# Designing a minibinder against Biomphalaria gamma-glutamylcyclotransferase

The target is gamma-glutamylcyclotransferase from Biomphalaria.

Target sequence: MSTLYFAYGSNMSLGRMRQFIPQANPIGPGQLLDHSLGFTTPLDEEFRRQWGGAPANVYRKQGQSVWGVVYDVAETQFSVMDKLEQGYQRVLLPVLVNEVVEEMWLYKLFEERFEDREQAVPKPGRQYMRLLIEGARQHALPREYIEFLGAIETEGNADLGDFHQSQHT

Starting binder, the first reference: MITNEEKKQFFAEYMPQILKVIEDSEPEDMDEDFKEFLEENFDDFSPENQEVAEAIIEELEEGEEDLARFIFIYFIVL

Structure prediction before any mutation:
Amino acid sequence: MSTLYFAYGSNMSLGRMRQFIPQANPIGPGQLLDHSLGFTTPLDEEFRRQWGGAPANVYRKQGQSVWGVVYDVAETQFSVMDKLEQGYQRVLLPVLVNEVVEEMWLYKLFEERFEDREQAVPKPGRQYMRLLIEGARQHALPREYIEFLGAIETEGNADLGDFHQSQHT
Amino acid sequence: MITNEEKKQFFAEYMPQILKVIEDSEPEDMDEDFKEFLEENFDDFSPENQEVAEAIIEELEEGEEDLARFIFIYFIVL
């Protein structure tokens, strides 16, 4: 009936997560071992316009971790999420939660890291990063990880006044 | 002309009903089922929401957008 889902992007925000999965039950912070957080190319110009930059992804990287929120969700609710995740694939990976390694579902794009491709590294938008930081604080992710998120350079600057989502309630 | 913000507000207002359409649809039927939702409920929308719904229907019929992309762009980033 229920299963575990690891969120490392905007779904770390409980309000956002429950907008699509109303019965989502947060279990606590989780640590995706041997991965690093990065940002992928936006799907298209409309995504970039809406969010100001690239969405999050995780990449295999020995010795590094990605922190996120573990939710207990009904398995049937994955059918909705799977239909909505553009290009991301749902995979089962080990996540450390409550001192136990549990295999659980997460979404990732299978692509090379941008550092390895000698291209400009994509950056997240400011509004998008606020959701990640909000979620990280809500669920008490490690202080050092929250500081790491806050230090990530965002695309553009904070004073892009015409990004409507940041300007409207 | 209907803005992205107006469309986002429309999706936010009807999200529970739209999520029900998504849940009940096979992936290949989802856009047509969403269009049917818009058409069947059209007369119940406010005049402002009728204009937004018309724009969304046109975008779906022309193949320029699909439901999953609307929601992913406006609401779902990982």

Every structure and outcome here reflects a computed prediction of the interface rather than a laboratory measurement.

Design 1. With I76Y, V77F and L78Y in the binder's C-terminal tail, the modelled interface deteriorates. Tyr76 and Phe77 add backbone hydrogen bonds with the target's Ser10 and Asn11, but Tyr78 loses the leucine's contacts with target Glu85 and Tyr128. In the binder's last helix, Phe72 lets go of target Glu85, and Ile73 and Tyr74 leave target Gln50. Three new rings together may displace that helix. The starting binder remains the reference.

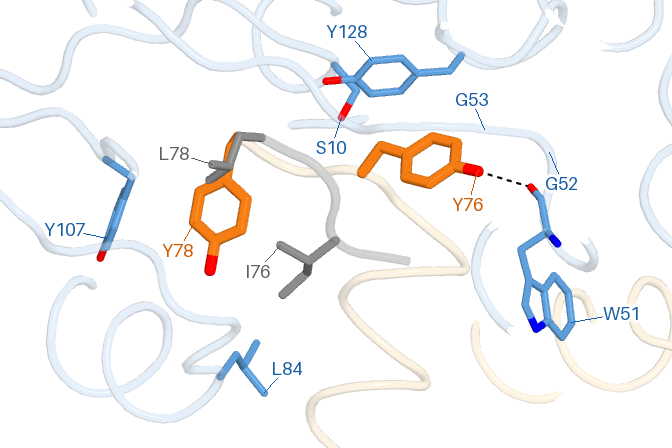
L78Y and I76Y, with old side chains in gray, new ones in orange, and target residues including Ser10, Tyr107 and Tyr128 in blue. These views use one predicted model apiece and draw its polar contacts as dashes; the discussion ignores those that don't recur across predictions.

Design 2. L19V, Y74D and L78F leave the modelled interface about the same. In the binder's first helix, Val19 covers target Phe20 as leucine does. Asp74 trades packing against target Gln50 for a backbone hydrogen bond with Arg16. Phe78 still lies against target Tyr88 and Tyr107, extending its backbone pairing to Gly9 and Asn11 while losing the bond to Tyr128. Gains and losses may cancel, and nothing is carried forward.

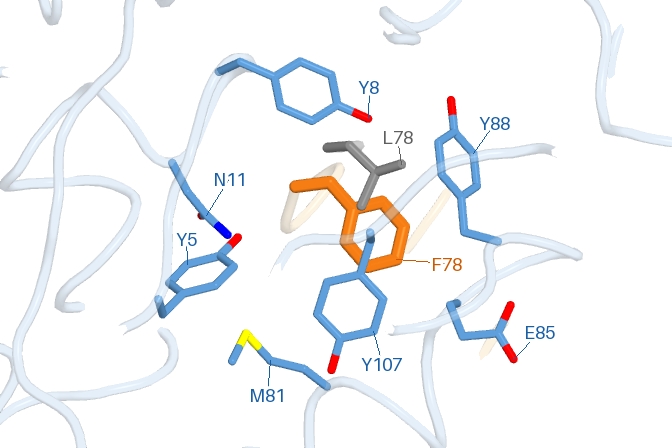
L78F among target residues including Tyr8, Glu85, Tyr88 and Tyr107.

Design 3. The substitutions are K8T, F75Y and V77I, and the modelled interface deteriorates. Thr8 gains a hydrogen bond to target Gln50, while Ile77, like valine, only grazes the target. Tyr75 rests against target Gln19 and Phe20 but gives up the backbone hydrogen bond with Arg16, and binder Leu78 loses its bond to target Tyr128. The tail may be less well anchored, and the reference stands.

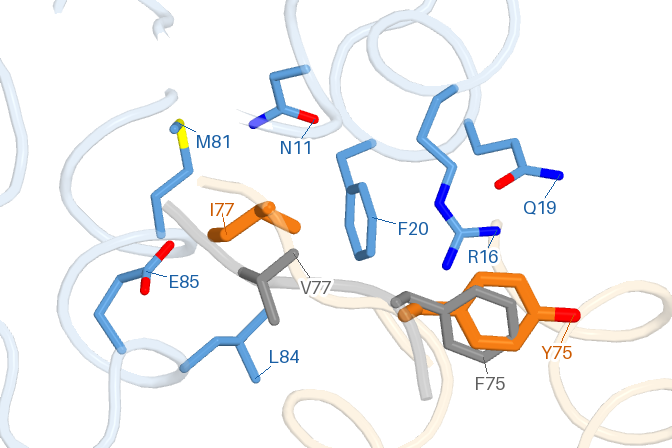
V77I and F75Y near target Asn11, Arg16, Gln19 and Phe20, with the old binder laid onto the new pose.

Design 4. R69K, V77L and L78I together improve the modelled interface. Lys69 preserves the salt bridge to target Asp44, and Leu77 makes only glancing contact. Ile78 leaves target Glu85 but keeps Tyr88 and Tyr107, adding packing against Tyr8 and backbone pairing with Gly9. Isoleucine branches closer to the backbone than leucine, a shape that may suit these tyrosines, though its effect is not isolated. Binder Lys8 also ends up near the like charge of target Arg16. All three substitutions enter the reference.

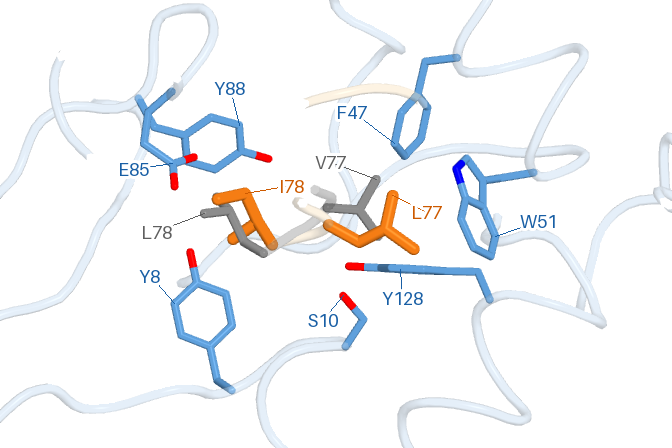
L78I and V77L with target Tyr8, Ser10, Tyr88 and Tyr128.

Design 5. With A68N, I73H and F75N in the last helix, the modelled interface deteriorates sharply. In the reference, Ala68 meets target Leu84, Ile73 lies against target Glu46, Phe47 and Gln50, and Phe75 brushes target Arg16 and Gln19. The variant cannot be placed reliably, so its contacts are unknown. Making this nonpolar face more polar plausibly raises the cost of burying it. The reference is kept.

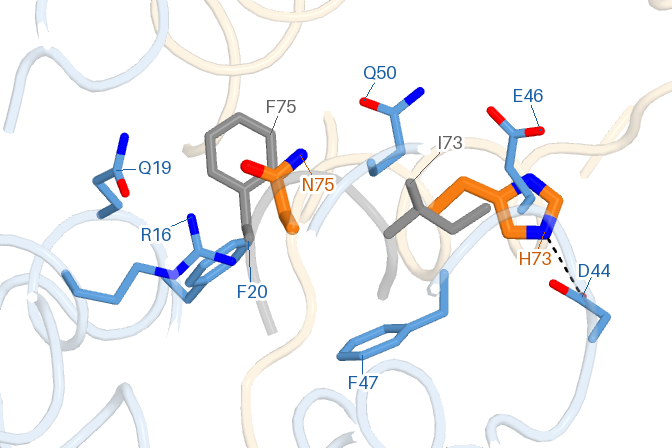
I73H and F75N with target Arg16, Phe20, Phe47 and Gln50.

Design 6. Next come L19F, M30F and F75I, which bring a large deterioration in the modelled interface. The reference's Leu19 sits against target Phe20, and its Met30 against target Lys83. No dependable pose emerges for the variant. All three replacements are hydrophobic, which suggests a problem of shape, either at the interface or inside the binder. None is retained.

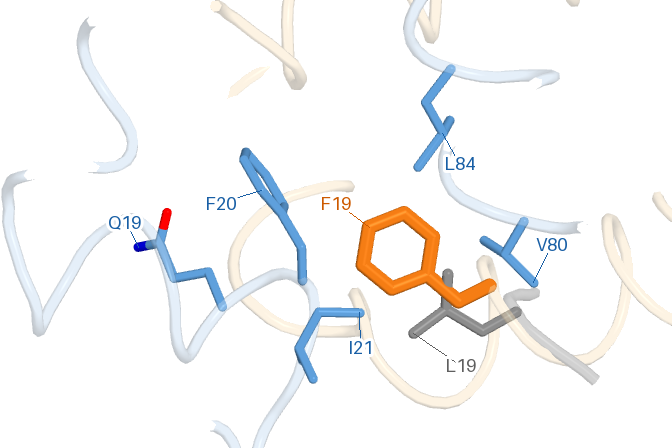
L19F beside target Phe20, Val80 and Leu84.

Design 7. Under K8D, I73S and I78L, the modelled interface deteriorates severely. Asp8 removes the positive charge near target Arg16 but finds no lasting partner. Ser73 loses the isoleucine's packing against target Phe47 and Gln50, while Leu78 loses target Tyr8, Ser10, Tyr107 and Tyr128. Poorer packing at two sites probably outweighs any relief of repulsion, and the reference is unchanged.

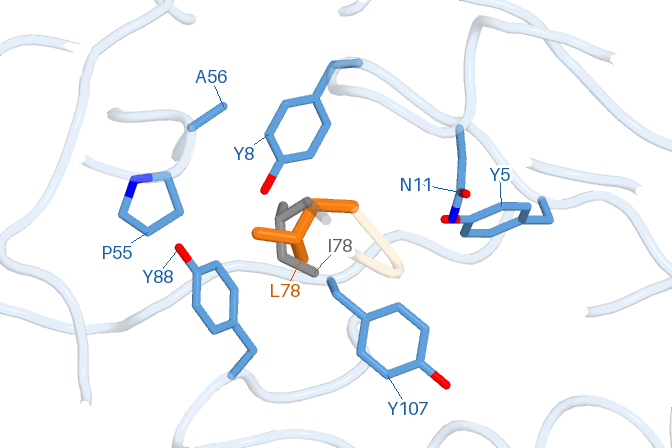
I78L with target Tyr8, Tyr88 and Tyr107.

Design 8. The tail takes I76Q, L77V and I78P, and the modelled interface deteriorates. Gln76 and Val77 engage more than their predecessors, both forming backbone hydrogen bonds with target Ser10. Pro78 keeps target Tyr8 and Tyr88 but loses Tyr107 and the pairing with Gly9. Proline's rigid ring and missing backbone NH may fit poorly in a tail held by its backbone. The design is set aside.

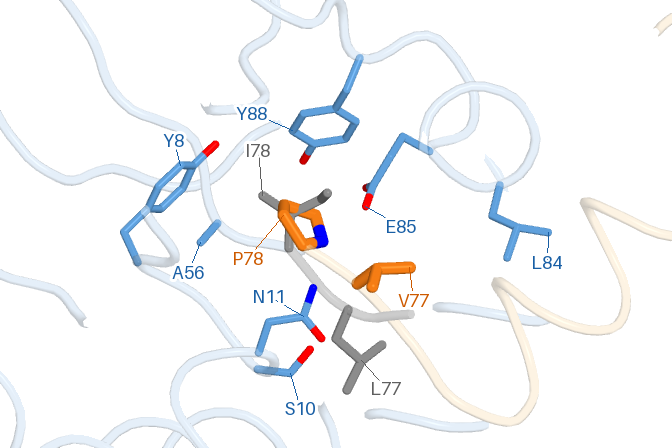
I78P and L77V near target Tyr8, Ser10, Glu85 and Tyr88.

Design 9. E5D, L19K and F75H make the modelled interface deteriorate sharply. The reference's Glu5 has no regular target contact and its Phe75 only light ones, whereas Leu19 rests on target Phe20. A charged lysine would probably be costly to bury there, but without a trustworthy pose the cause stays open. The reference holds.

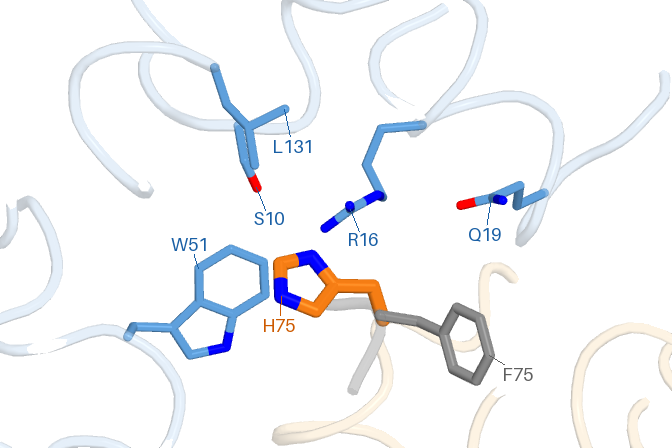
F75H near target Arg16, Gln19 and Trp51, with the variant laid onto the earlier design's pose.

Design 10. With I22V, M30I and I76Q, the modelled interface improves. Val22 and Ile30 maintain the packing against target Lys83. Where Ile76 has no consistent partner, Gln76 lies against target Trp51 and Tyr128, hydrogen bonds to the Trp51 backbone and makes a backbone bond with Ser10. Binder Phe72 and Ile78 now reach target Trp51 too. Glutamine's length and polar tip seem well suited here, although design 8 shows that it does not guarantee a gain. This design becomes the reference.

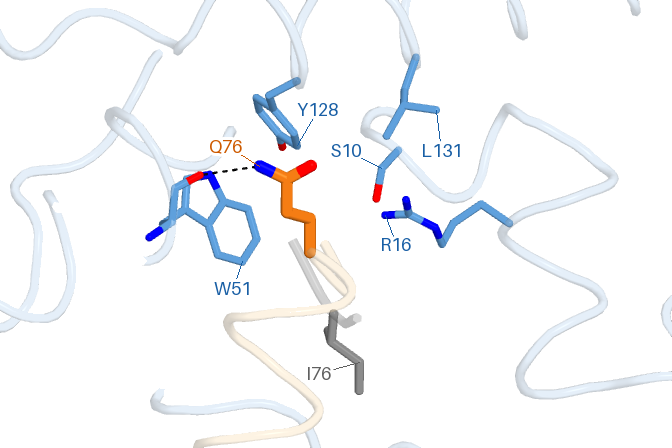
I76Q with target Ser10, Trp51 and Tyr128, the old binder being laid onto the new pose.

Design 11. After A68V, Q76G and I78N, the modelled interface deteriorates. Val68 adds contact with target Gln86. Gly76 keeps the backbone bond with target Ser10 but, lacking a side chain, loses Trp51 and Tyr128. Asn78 gains hydrogen bonds with target Asn11, Ala56 and Tyr88 while leaving Trp51 and Pro55. The new polar contacts apparently fail to repay the lost packing, so design 10 remains the reference.

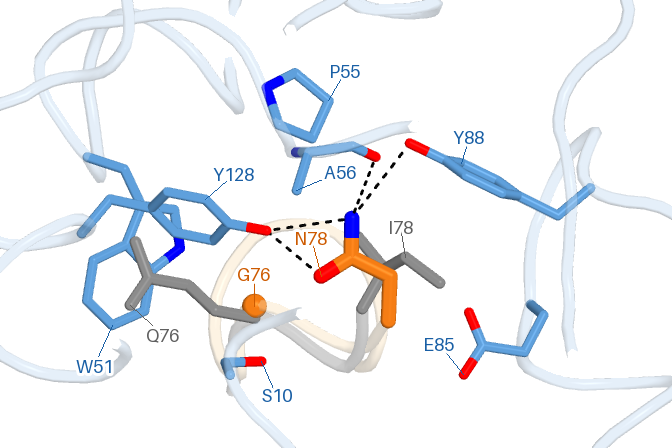
I78N and Q76G among target Ser10, Trp51, Ala56 and Tyr88.

Design 12. F11V, D31N and E51A, one in each of the binder's first three helices, improve the modelled interface. None of these positions holds a steady contact with the target before or after, so the contacts do not explain the gain. All three substitutions are carried into the reference.

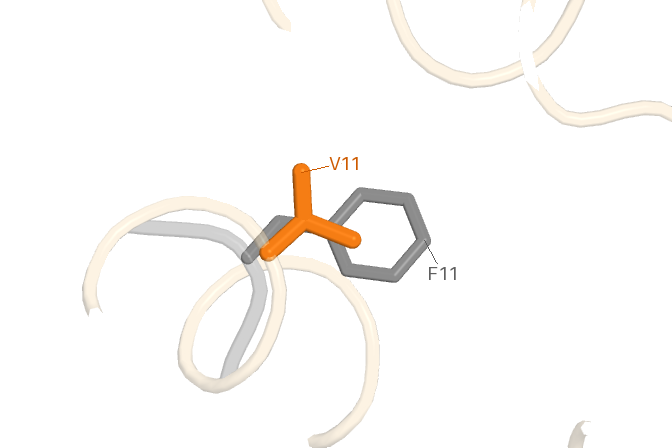
F11V, with no target residue close enough to be drawn.

Design 13. With Q9A, Y14V and E26S, the modelled interface is essentially unchanged. Neither the old nor the new side chains engage the target consistently. Elsewhere, binder Ala68 loses target Leu84 and binder Tyr74 loses its hydrogen bond to target Gln50, at little apparent cost. Design 12 stays the reference.

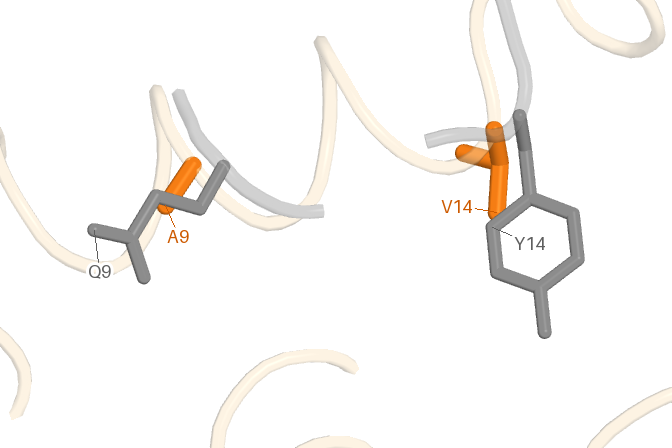
Q9A and Y14V, with no target residue near enough to show.

Design 14. V22L, P27A and L77F follow, and the modelled interface deteriorates. Leu22 stops packing against target Lys83, which Ala27, like proline, only skims. Phe77 adds target Asn11, Met81 and Glu85 to the leucine's contacts with Phe20 and Leu84. However, binder Glu23 loses its backbone bond with target Lys83, and binder Ala68 and Tyr74 also shed contacts. The larger side chains may unsettle their neighbors. Nothing is kept.

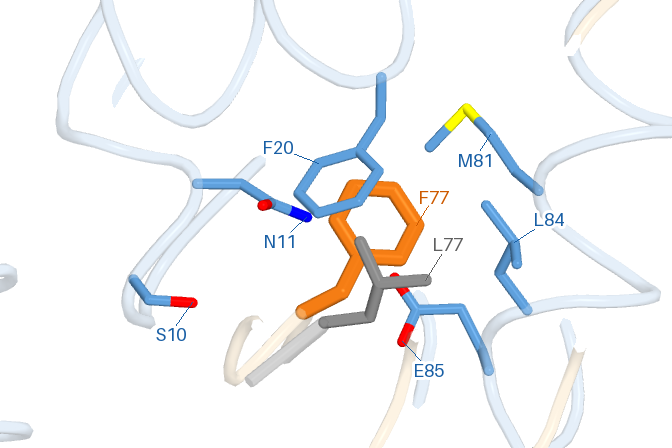
L77F with target Asn11, Phe20, Met81, Leu84 and Glu85.

Design 15. With K8L, V22A and Q76M, the modelled interface deteriorates greatly. Leu8 gains packing against target Trp51, Leu160 and Phe163, but Ala22 no longer packs against target Val80 or Lys83, and binder Met15 leaves target Phe20. Met76 lies against target Pro55 and Tyr88, with none of the glutamine's hydrogen bonds. The first helix and tail appear to shift away from useful contacts, and the reference stands.

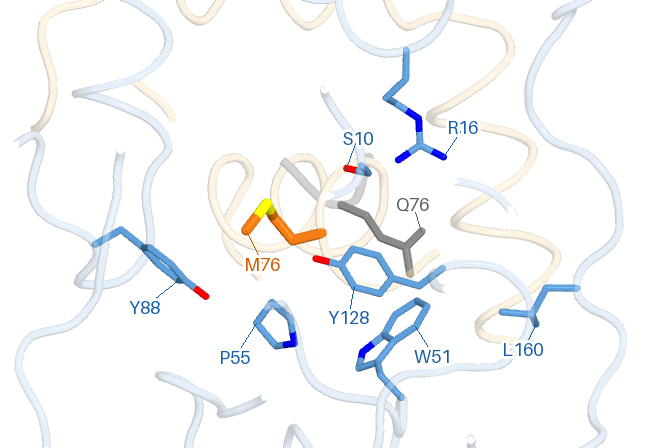
Q76M with target Ser10, Trp51, Pro55 and Tyr88.

The best overall is design 12, whose modelled interface is confidently predicted and far better than the starting one. It carries F11V, I22V, M30I, D31N, E51A, R69K, I76Q, V77L and L78I.

Final sequence: MITNEEKKQFVAEYMPQILKVVEDSEPEDINEDFKEFLEENFDDFSPENQAVAEAIIEELEEGEEDLAKFIFIYFQLI

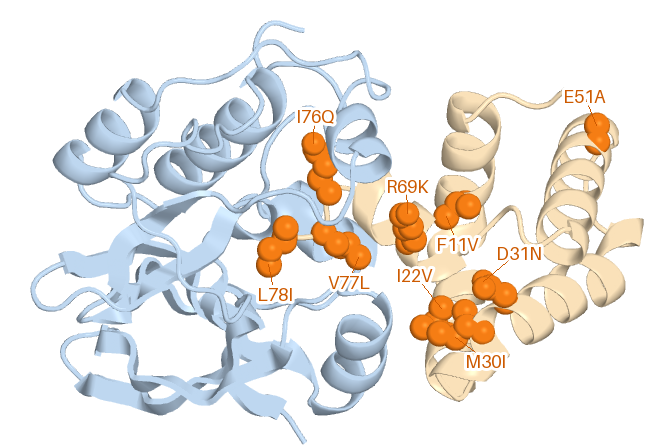
The final complex, with the target in pale blue, the binder in pale orange and side chains that differ from the start as orange spheres.

Because the substitutions come in groups, the preferences at single positions are inferences. The predictions favor modest hydrophobic side chains on the binder's first two helices: Met15 and Leu19 on target Phe20, Val22 against target Val80, Lys83 and Leu84, and Ile30 along target Lys83. In the last helix, they favor a positive residue at 69 facing target Asp44 and Glu46, beside a nonpolar face. There, Ala68 and Ile71 meet target Leu84, Phe72 and Ile73 meet target Phe47, and Phe75 meets target Phe20.

In the tail, the predictions favor glutamine at 76 to pack and hydrogen bond at target Trp51, leucine at 77 against target Phe20 and Leu84, and isoleucine at 78 against target Tyr88, its backbone paired with Ser10. They disfavor designs that replace the binder's Phe75, make 19 or 73 polar, shrink 22 to alanine, put phenylalanine at 77, or gain new contacts at the expense of Gln76 and Ile78.